Scientist: The target is the probable transcription termination protein NusA from Candidatus Woesearchaeota.

Target sequence: MNKIKYDINLMKYMQIFESLTKARLKDCIDNEQLIFVVEENEIGKAIGKGGSNVRRLESLLNKKVKIVEFSADVRQFIRNFIMPLQVNDINEEDKVIRIFGPDTKTKGLLIGREKKNLNNLKEITRRYFDFEDIRVV

Starting minibinder: SDLEGLLAVIKAETMELIAKIVKDPAERADYARELRERKAKFEKAEVSPESRAEAERVSARVERLLNQ

Modelled complex:
Amino acid sequence: MNKIKYDINLMKYMQIFESLTKARLKDCIDNEQLIFVVEENEIGKAIGKGGSNVRRLESLLNKKVKIVEFSADVRQFIRNFIMPLQVNDINEEDKVIRIFGPDTKTKGLLIGREKKNLNNLKEITRRYFDFEDIRVV
Amino acid sequence: SDLEGLLAVIKAETMELIAKIVKDPAERADYARELRERKAKFEKAEVSPESRAEAERVSARVERLLNQ
Repeated sequence: MNKIKYDINLMKYMQIFESLTKARLKDCIDNEQLIFVVEENEIGKAIGKGGSNVRRLESLLNKKVKIVEFSADVRQFIRNFIMPLQVNDINEEDKVIRIFGPDTKTKGLLIGREKKNLNNLKEITRRYFDFEDIRVV
Repeated sequence: SDLEGLLAVIKAETMELIAKIVKDPAERADYARELRERKAKFEKAEVSPESRAEAERVSARVERLLNQ
């Protein structure tokens, strides 16, 4: 079991998120944008009617916000994380996760410049799942 | 504990931020009820005098905001 520790700023972000959305929060990561991972079936509550909670959060925190629904299935978690990008398939073999297609443009976006997006996906996914690698095919 | 005091101040400050942007009367009423519940629970907490004073001061500001 991985132990995640939060500094005071992250604790404040998490408190604001939970108080505003009333959604059950699993994790908060402060990267280039602020990522909130919510428990399963909490995504609607987190986003709010017409996206109202997202707008309120971004205004209060003065940061770009991404909300991701957790899933105990790593393939579904990755699908949730990479939204709105859509892919043909995601499978895992020998602890290597492979994301398939659908086209060169989407694969480029998934990987990002200098693999930035792919590395970010790996870093976040590894907080919850044990795997060797994630590859875009 | 002093962790309980810190969390109480953070929660009160959070409610202050939300009170400044939430305009819907039903939502404001829900936050006012939450504030009362937190104040009642906090009265029983063992916290430092400094934390108690700060949490109470912030909570008073929130009460004024929610009554606008």

Colleague: Every structure and binding effect here is computed rather than measured.

Scientist: Would swapping the starting binder for the Leu3→Pro/Tyr31→Phe candidate improve our hit?

Colleague: No, a large predicted setback. Binder Leu3 has no steady target contact, while Tyr31 hydrogen-bonds to the backbone of target Ser19. The candidate has no reliable placement on the target. Proline may disturb the first helix, and phenylalanine lacks the bonding hydroxyl, but their effects can't be separated here. The starting binder remains our reference.

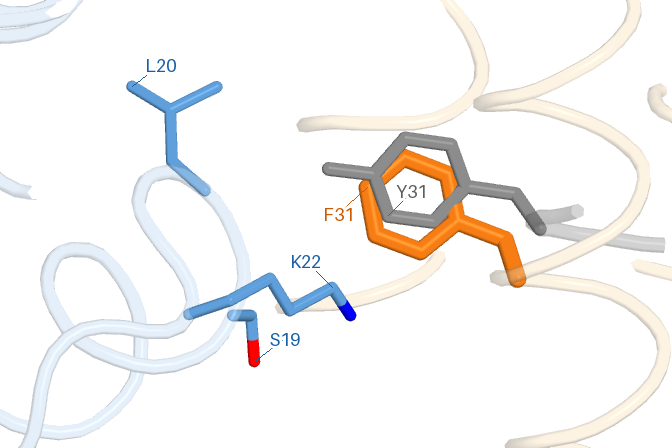
Binder Tyr31→Phe is shown with target Ser19, Leu20 and Lys22, with the old side chain gray, the new one orange and target residues blue. The close-ups each come from a single predicted structure, whose polar contacts are dashed; the text counts only contacts that most of the models share.

Scientist: What is the impact of Met15→Leu/Glu34→Asp on binding strength?

Colleague: Predicted strength increases, making this the reference. Binder Leu15 grazes target Ser19, where methionine had no steady contact, and the shorter Asp34 keeps the salt bridge to target Lys22. Binder Lys11 and Tyr31 gain hydrogen bonds to target Ser19 and the Leu20 backbone respectively, and binder Val22 meets target Arg56, although binder Ile10 and Lys11 lose packing. Either mutation might be shifting how the helices sit.

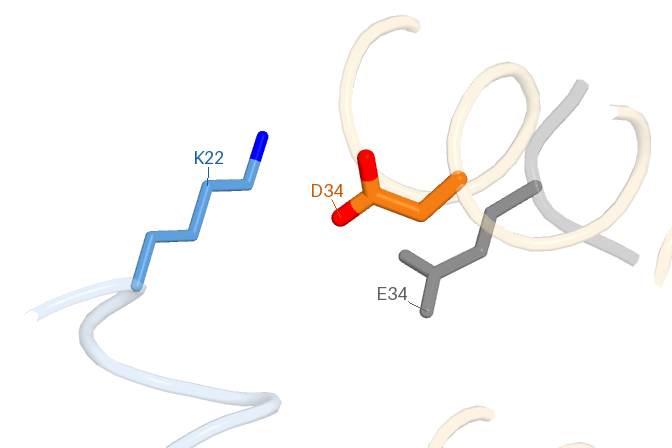
Binder Glu34→Asp is shown with target Lys22.

Scientist: Any binding benefit from Lys11→Gln/Ile21→Asp/Glu27→Tyr?

Colleague: None, it's a major predicted liability, with no credible bound arrangement. In the reference, binder Lys11 hydrogen-bonds to target Ser19, Ile21 lies against target Arg56 and Leu60, and Glu27 forms a salt bridge with that arginine. Putting a charge beside leucine and removing the bridge could both hurt.

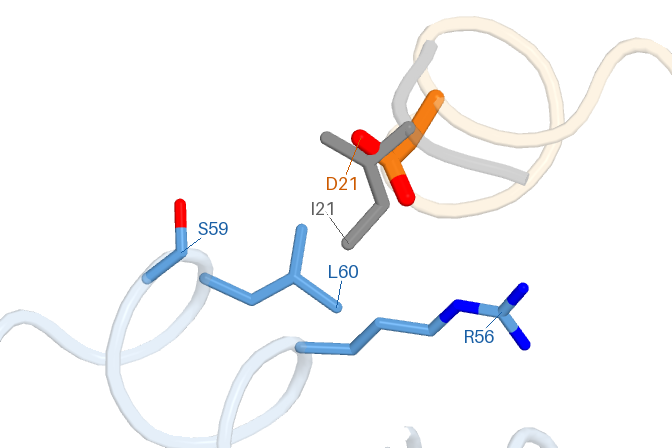
Binder Ile21→Asp is shown with target Arg56, Ser59 and Leu60.

Scientist: Might Asp30→Glu/Tyr31→Asn/Asp34→Glu bind more poorly?

Colleague: Yes, far poorer binding is expected, and the binder's placement becomes uncertain. All three original residues touch target Lys22, Asp30 only faintly, and binder Tyr31 also covers target Leu20. Glutamate at 34 already formed the salt bridge in the starting binder, so I suspect the loss of the aromatic ring.

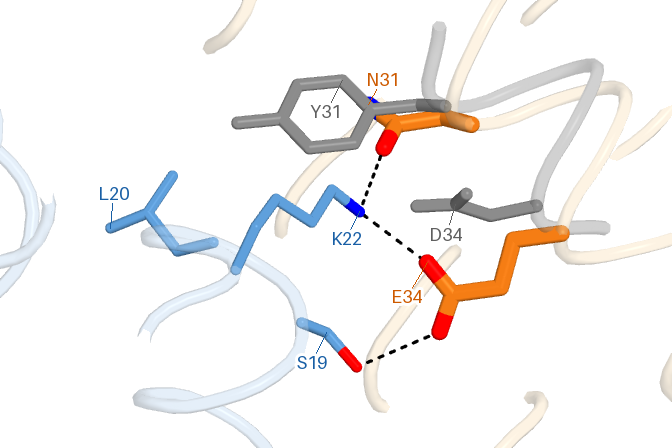
Binder Tyr31→Asn/Asp34→Glu is shown with target Ser19, Leu20 and Lys22.

Scientist: With Leu7→Arg/Thr14→Ala/Val47→Ile, does the binder hold on any differently?

Colleague: Yes, it's predicted to hold on better, and becomes the reference. Binder Arg7 rests against target Met11, a contact leucine lacked. Ala14 keeps threonine's contacts with target Gln15 and Ile16, while binder loop position 47 stays out of the interface. Binder Ile10 gains packing with target Met11, Lys12 and Gln15, though Val22 leaves target Arg56. The smaller alanine may let the helix settle closer, but its contribution isn't isolated.

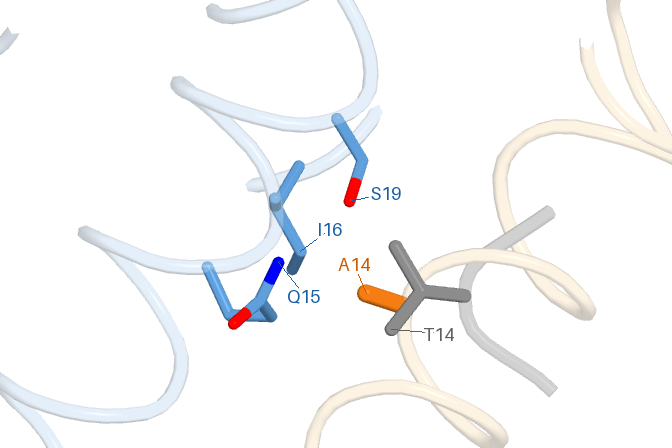
Binder Thr14→Ala is shown with target Gln15, Ile16 and Ser19.

Scientist: Is Leu6→Glu/Leu17→Phe better, worse or a tie?

Colleague: Much worse, by prediction. Binder Glu6 loses leucine's contact with target Met11, while Phe17 keeps target Ile16 and adds Leu60. Binder Arg38 gains a hydrogen bond to target Ser19, but the binder's Arg7 packing and Asp34 salt bridge disappear. A carboxylate may suit methionine poorly, or the bulkier ring may tilt the binder.

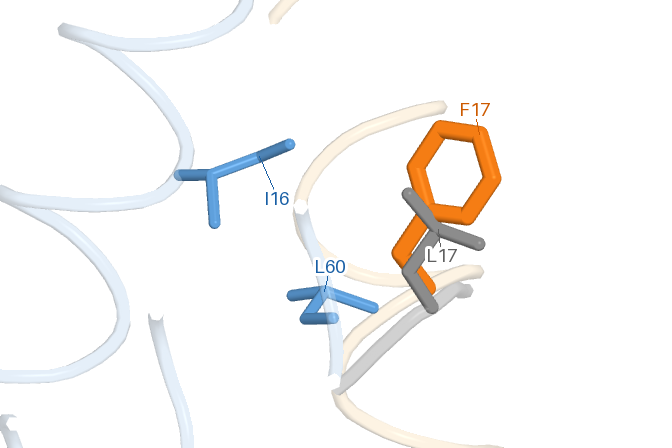
Binder Leu17→Phe is shown with target Ile16 and Leu60.

Scientist: Would replacing the reference with Tyr31→Phe/Phe42→Tyr/Glu43→Ala improve our hit?

Colleague: Yes, a predicted improvement, and all three carry forward. Binder Phe31 still covers target Leu20 without tyrosine's hydrogen bond, so the hydroxyl appears dispensable. Binder positions 42 and 43, in the second helix, make no steady target contact before or after, and the Asp34 salt bridge is lost. The contacts don't explain the gain.

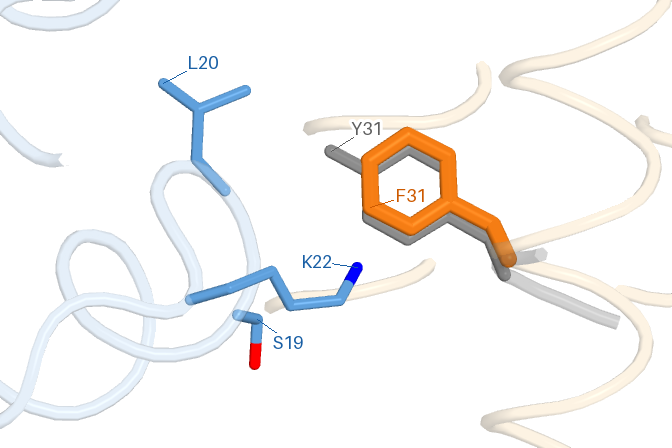
Binder Tyr31→Phe is shown with target Ser19, Leu20 and Lys22.

Scientist: How does Arg38→Leu affect binding strength?

Colleague: Computed strength increases, so this is the new reference. Neither side chain steadily touches the target. Binder Asp34 regains its bridge to target Lys22, while binder Leu6 loses target Met11. Removing a positive charge one helical turn from Asp34 may free it to pair with the lysine.

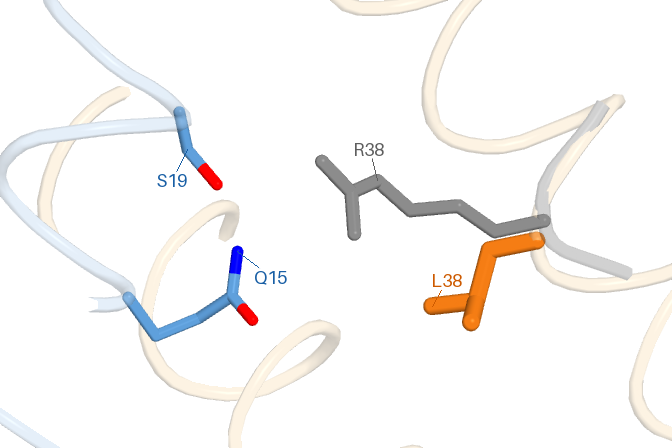
Binder Arg38→Leu is shown with target Gln15 and Ser19.

Scientist: Is there any benefit from Ala14→Ile/Leu17→Val?

Colleague: None, it's modelled as a severe liability. Binder Ile14 retains target Gln15 and Ile16, but Val17 trades target Ile16 for Leu60. Binder Arg7 and Ile10 lose target Met11, and Ile10 also loses target Lys12. Extra bulk at 14 might lever that end of the helix away, and both new residues are beta-branched, which helices favor less.

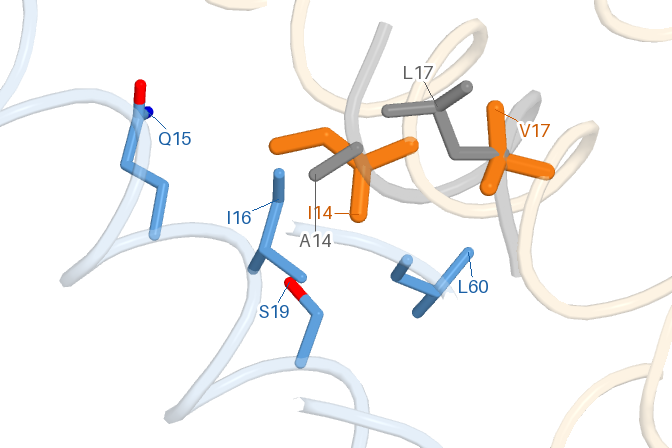
Binder Ala14→Ile/Leu17→Val is shown with target Gln15, Ile16, Ser19 and Leu60.

Scientist: Should we expect poorer binding from Ala14→Lys/Ile21→Val?

Colleague: Yes, far poorer, and no dependable complex is predicted. Binder Ala14 sits against target Gln15 and Ile16, where a long, charged lysine probably lacks room. Valine could also shorten the reach of binder position 21 toward target Arg56 and Leu60.

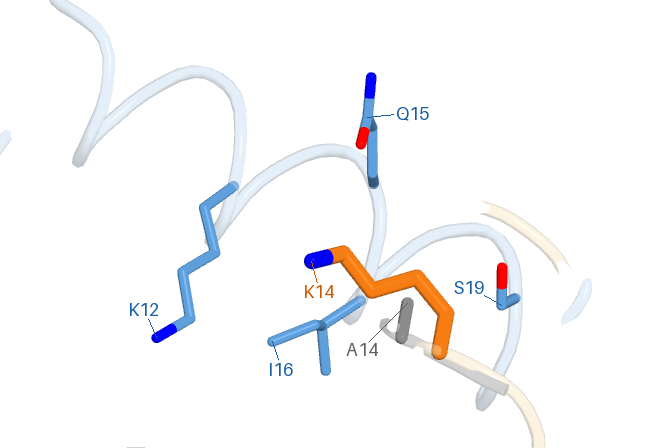
Binder Ala14→Lys is shown with target Lys12, Gln15, Ile16 and Ser19.

Scientist: Does Arg7→Phe/Glu27→Trp/Phe31→Ile change the binder's hold?

Colleague: Yes, it's predicted to lose much of its hold, leaving its position unclear. In the reference, these binder residues meet target Met11, Arg56 and Leu20 respectively. Tryptophan cannot replace glutamate's salt bridge, and the other mutations reshape packing surfaces, so any of them could contribute.

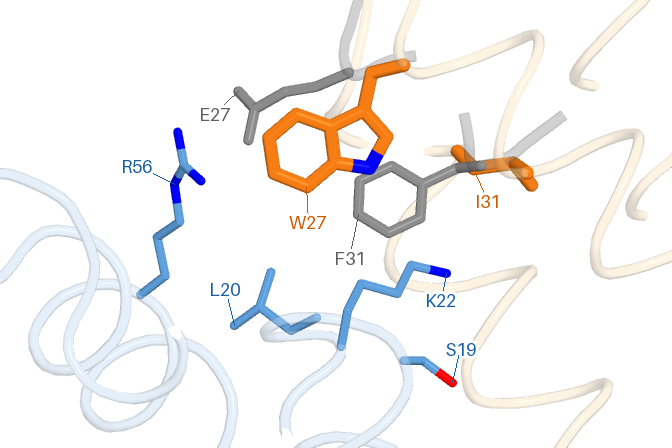
Binder Glu27→Trp/Phe31→Ile is shown with target Ser19, Leu20, Lys22 and Arg56.

Scientist: How would you tag Arg7→Leu/Ala14→Thr/Leu15→Phe: better, worse or tie?

Colleague: Worse, by a wide predicted margin. Binder Leu7 keeps target Met11, and Phe15 leans more fully on target Ser19, but Thr14 loses target Gln15. Binder Ile10 and Leu17 also lose target Met11 and Ile16 respectively. Added bulk at 14 and 15 may hold the helix away.

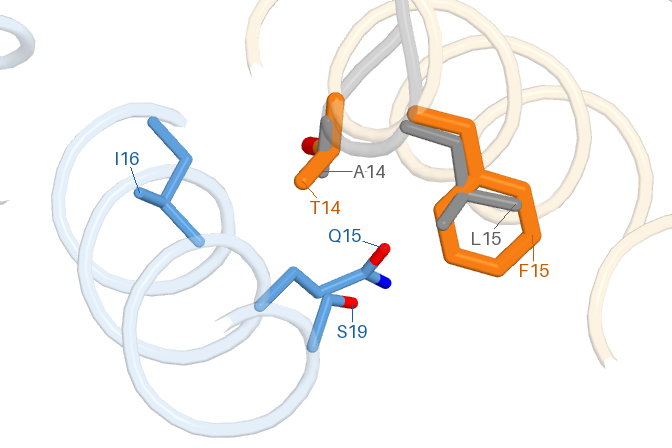
Binder Ala14→Thr/Leu15→Phe is shown with target Gln15, Ile16 and Ser19.

Scientist: Would Ile18→Thr improve on the reference?

Colleague: No, a large computed setback. Binder Ile18 spans target Ser19 and Leu20, whereas threonine keeps only Leu20, and binder Phe31 loses its contact with that leucine. As the only mutation, it suggests that this patch needs more nonpolar surface than threonine offers.

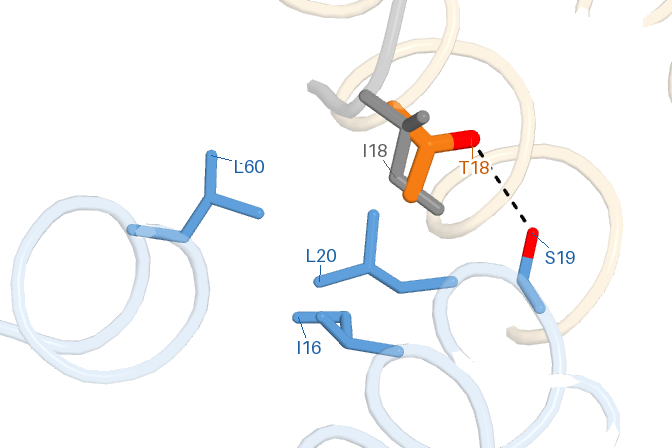
Binder Ile18→Thr is shown with target Ile16, Ser19, Leu20 and Leu60.

Scientist: What does Phe31→His do to binding strength?

Colleague: Predicted strength is about the same, so the reference keeps phenylalanine. Binder His31 gives up the packing against target Leu20 and only brushes target Ser19. A more polar ring seems tolerated, though the contacts don't explain why.

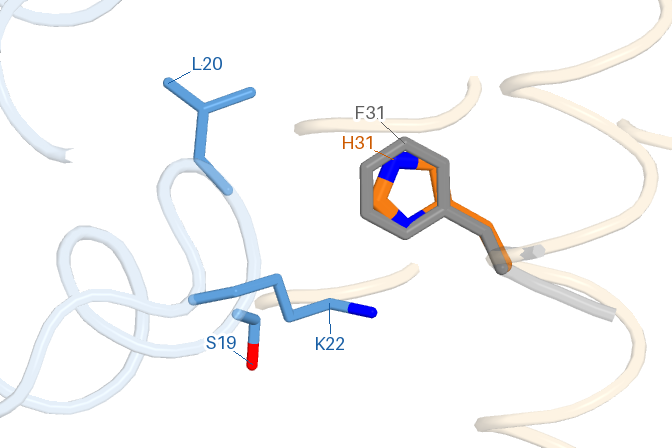
Binder Phe31→His is shown with target Ser19, Leu20 and Lys22.

Scientist: Does Ile10→Gln/Ile21→Phe bring any benefit?

Colleague: None, it's a large predicted liability. Binder Gln10 keeps target Met11 and Lys12 and hydrogen-bonds to the backbone of target Ile8, but loses target Gln15. Binder Phe21 adds target Ser59 to Arg56 and Leu60. Binder Lys11 gains a hydrogen bond to target Ser19, while Arg7 leaves target Met11. The new contacts may not repay burying a polar amide or accommodating a larger ring.

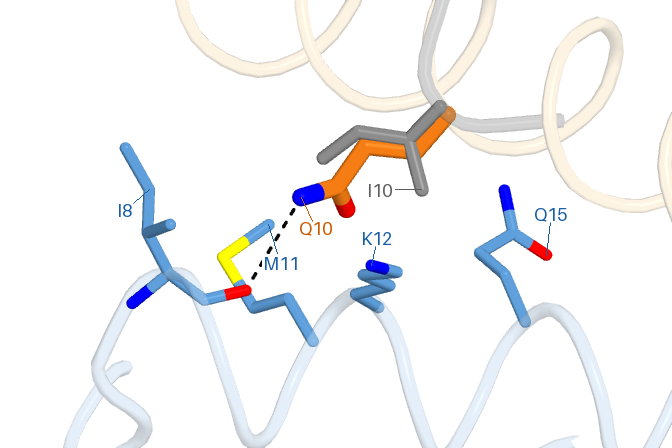
Binder Ile10→Gln is shown with target Ile8, Met11, Lys12 and Gln15.

Scientist: Might Ile10→Trp/Ala14→Ser/Ile18→Tyr bind less well?

Colleague: Yes, much poorer binding is expected, with no trustworthy fit. The original residues line one face of the binder's first helix, against the target stretch from Met11 to Leu20. Large rings may crowd that face, and serine adds polarity beside target Ile16.

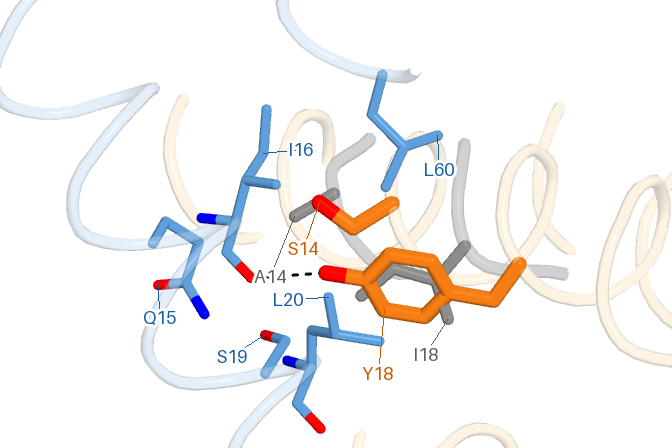
Binder Ala14→Ser/Ile18→Tyr is shown with target Gln15, Ile16, Ser19, Leu20 and Leu60.

Scientist: Which candidate is best overall?

Colleague: The one combining Leu7→Arg/Thr14→Ala/Met15→Leu/Tyr31→Phe/Glu34→Asp/Arg38→Leu/Phe42→Tyr/Glu43→Ala/Val47→Ile. It's predicted to bind far better than the start, with a confidently modelled interface.

Final sequence: SDLEGLRAVIKAEALELIAKIVKDPAERADFARDLRELKAKYAKAEISPESRAEAERVSARVERLLNQ

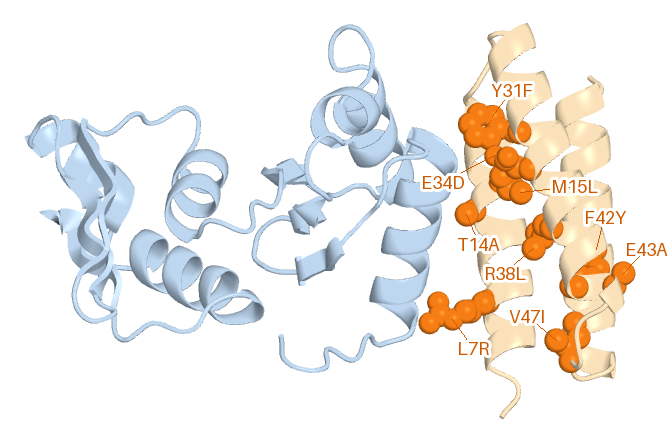
The whole final complex shows the target in pale blue, the binder in pale orange and side chains that differ from the start as orange spheres.

Scientist: So what does this target want from a binder?

Colleague: The predictions favor an aliphatic face on the first helix: Ile10 against target Met11, Lys12 and Gln15, a small Ala14 against target Gln15 and Ile16, Leu17 on target Ile16, Ile18 over target Ser19 and Leu20, and Ile21 against target Arg56 and Leu60. The long side chains of binder Arg7 and Lys11 add packing on target Met11 and Gln15 respectively.

On the second helix, they favor acidic Glu27 and Asp34 paired with target Arg56 and Lys22, a ring at 31 near target Leu20, and leucine over arginine at 38.

They argue most directly against threonine at binder position 18. Anything larger than alanine at 14, polar or aromatic replacements along the aliphatic face, and loss of the acid at 27 also look unfavorable, though that evidence comes from combined mutations.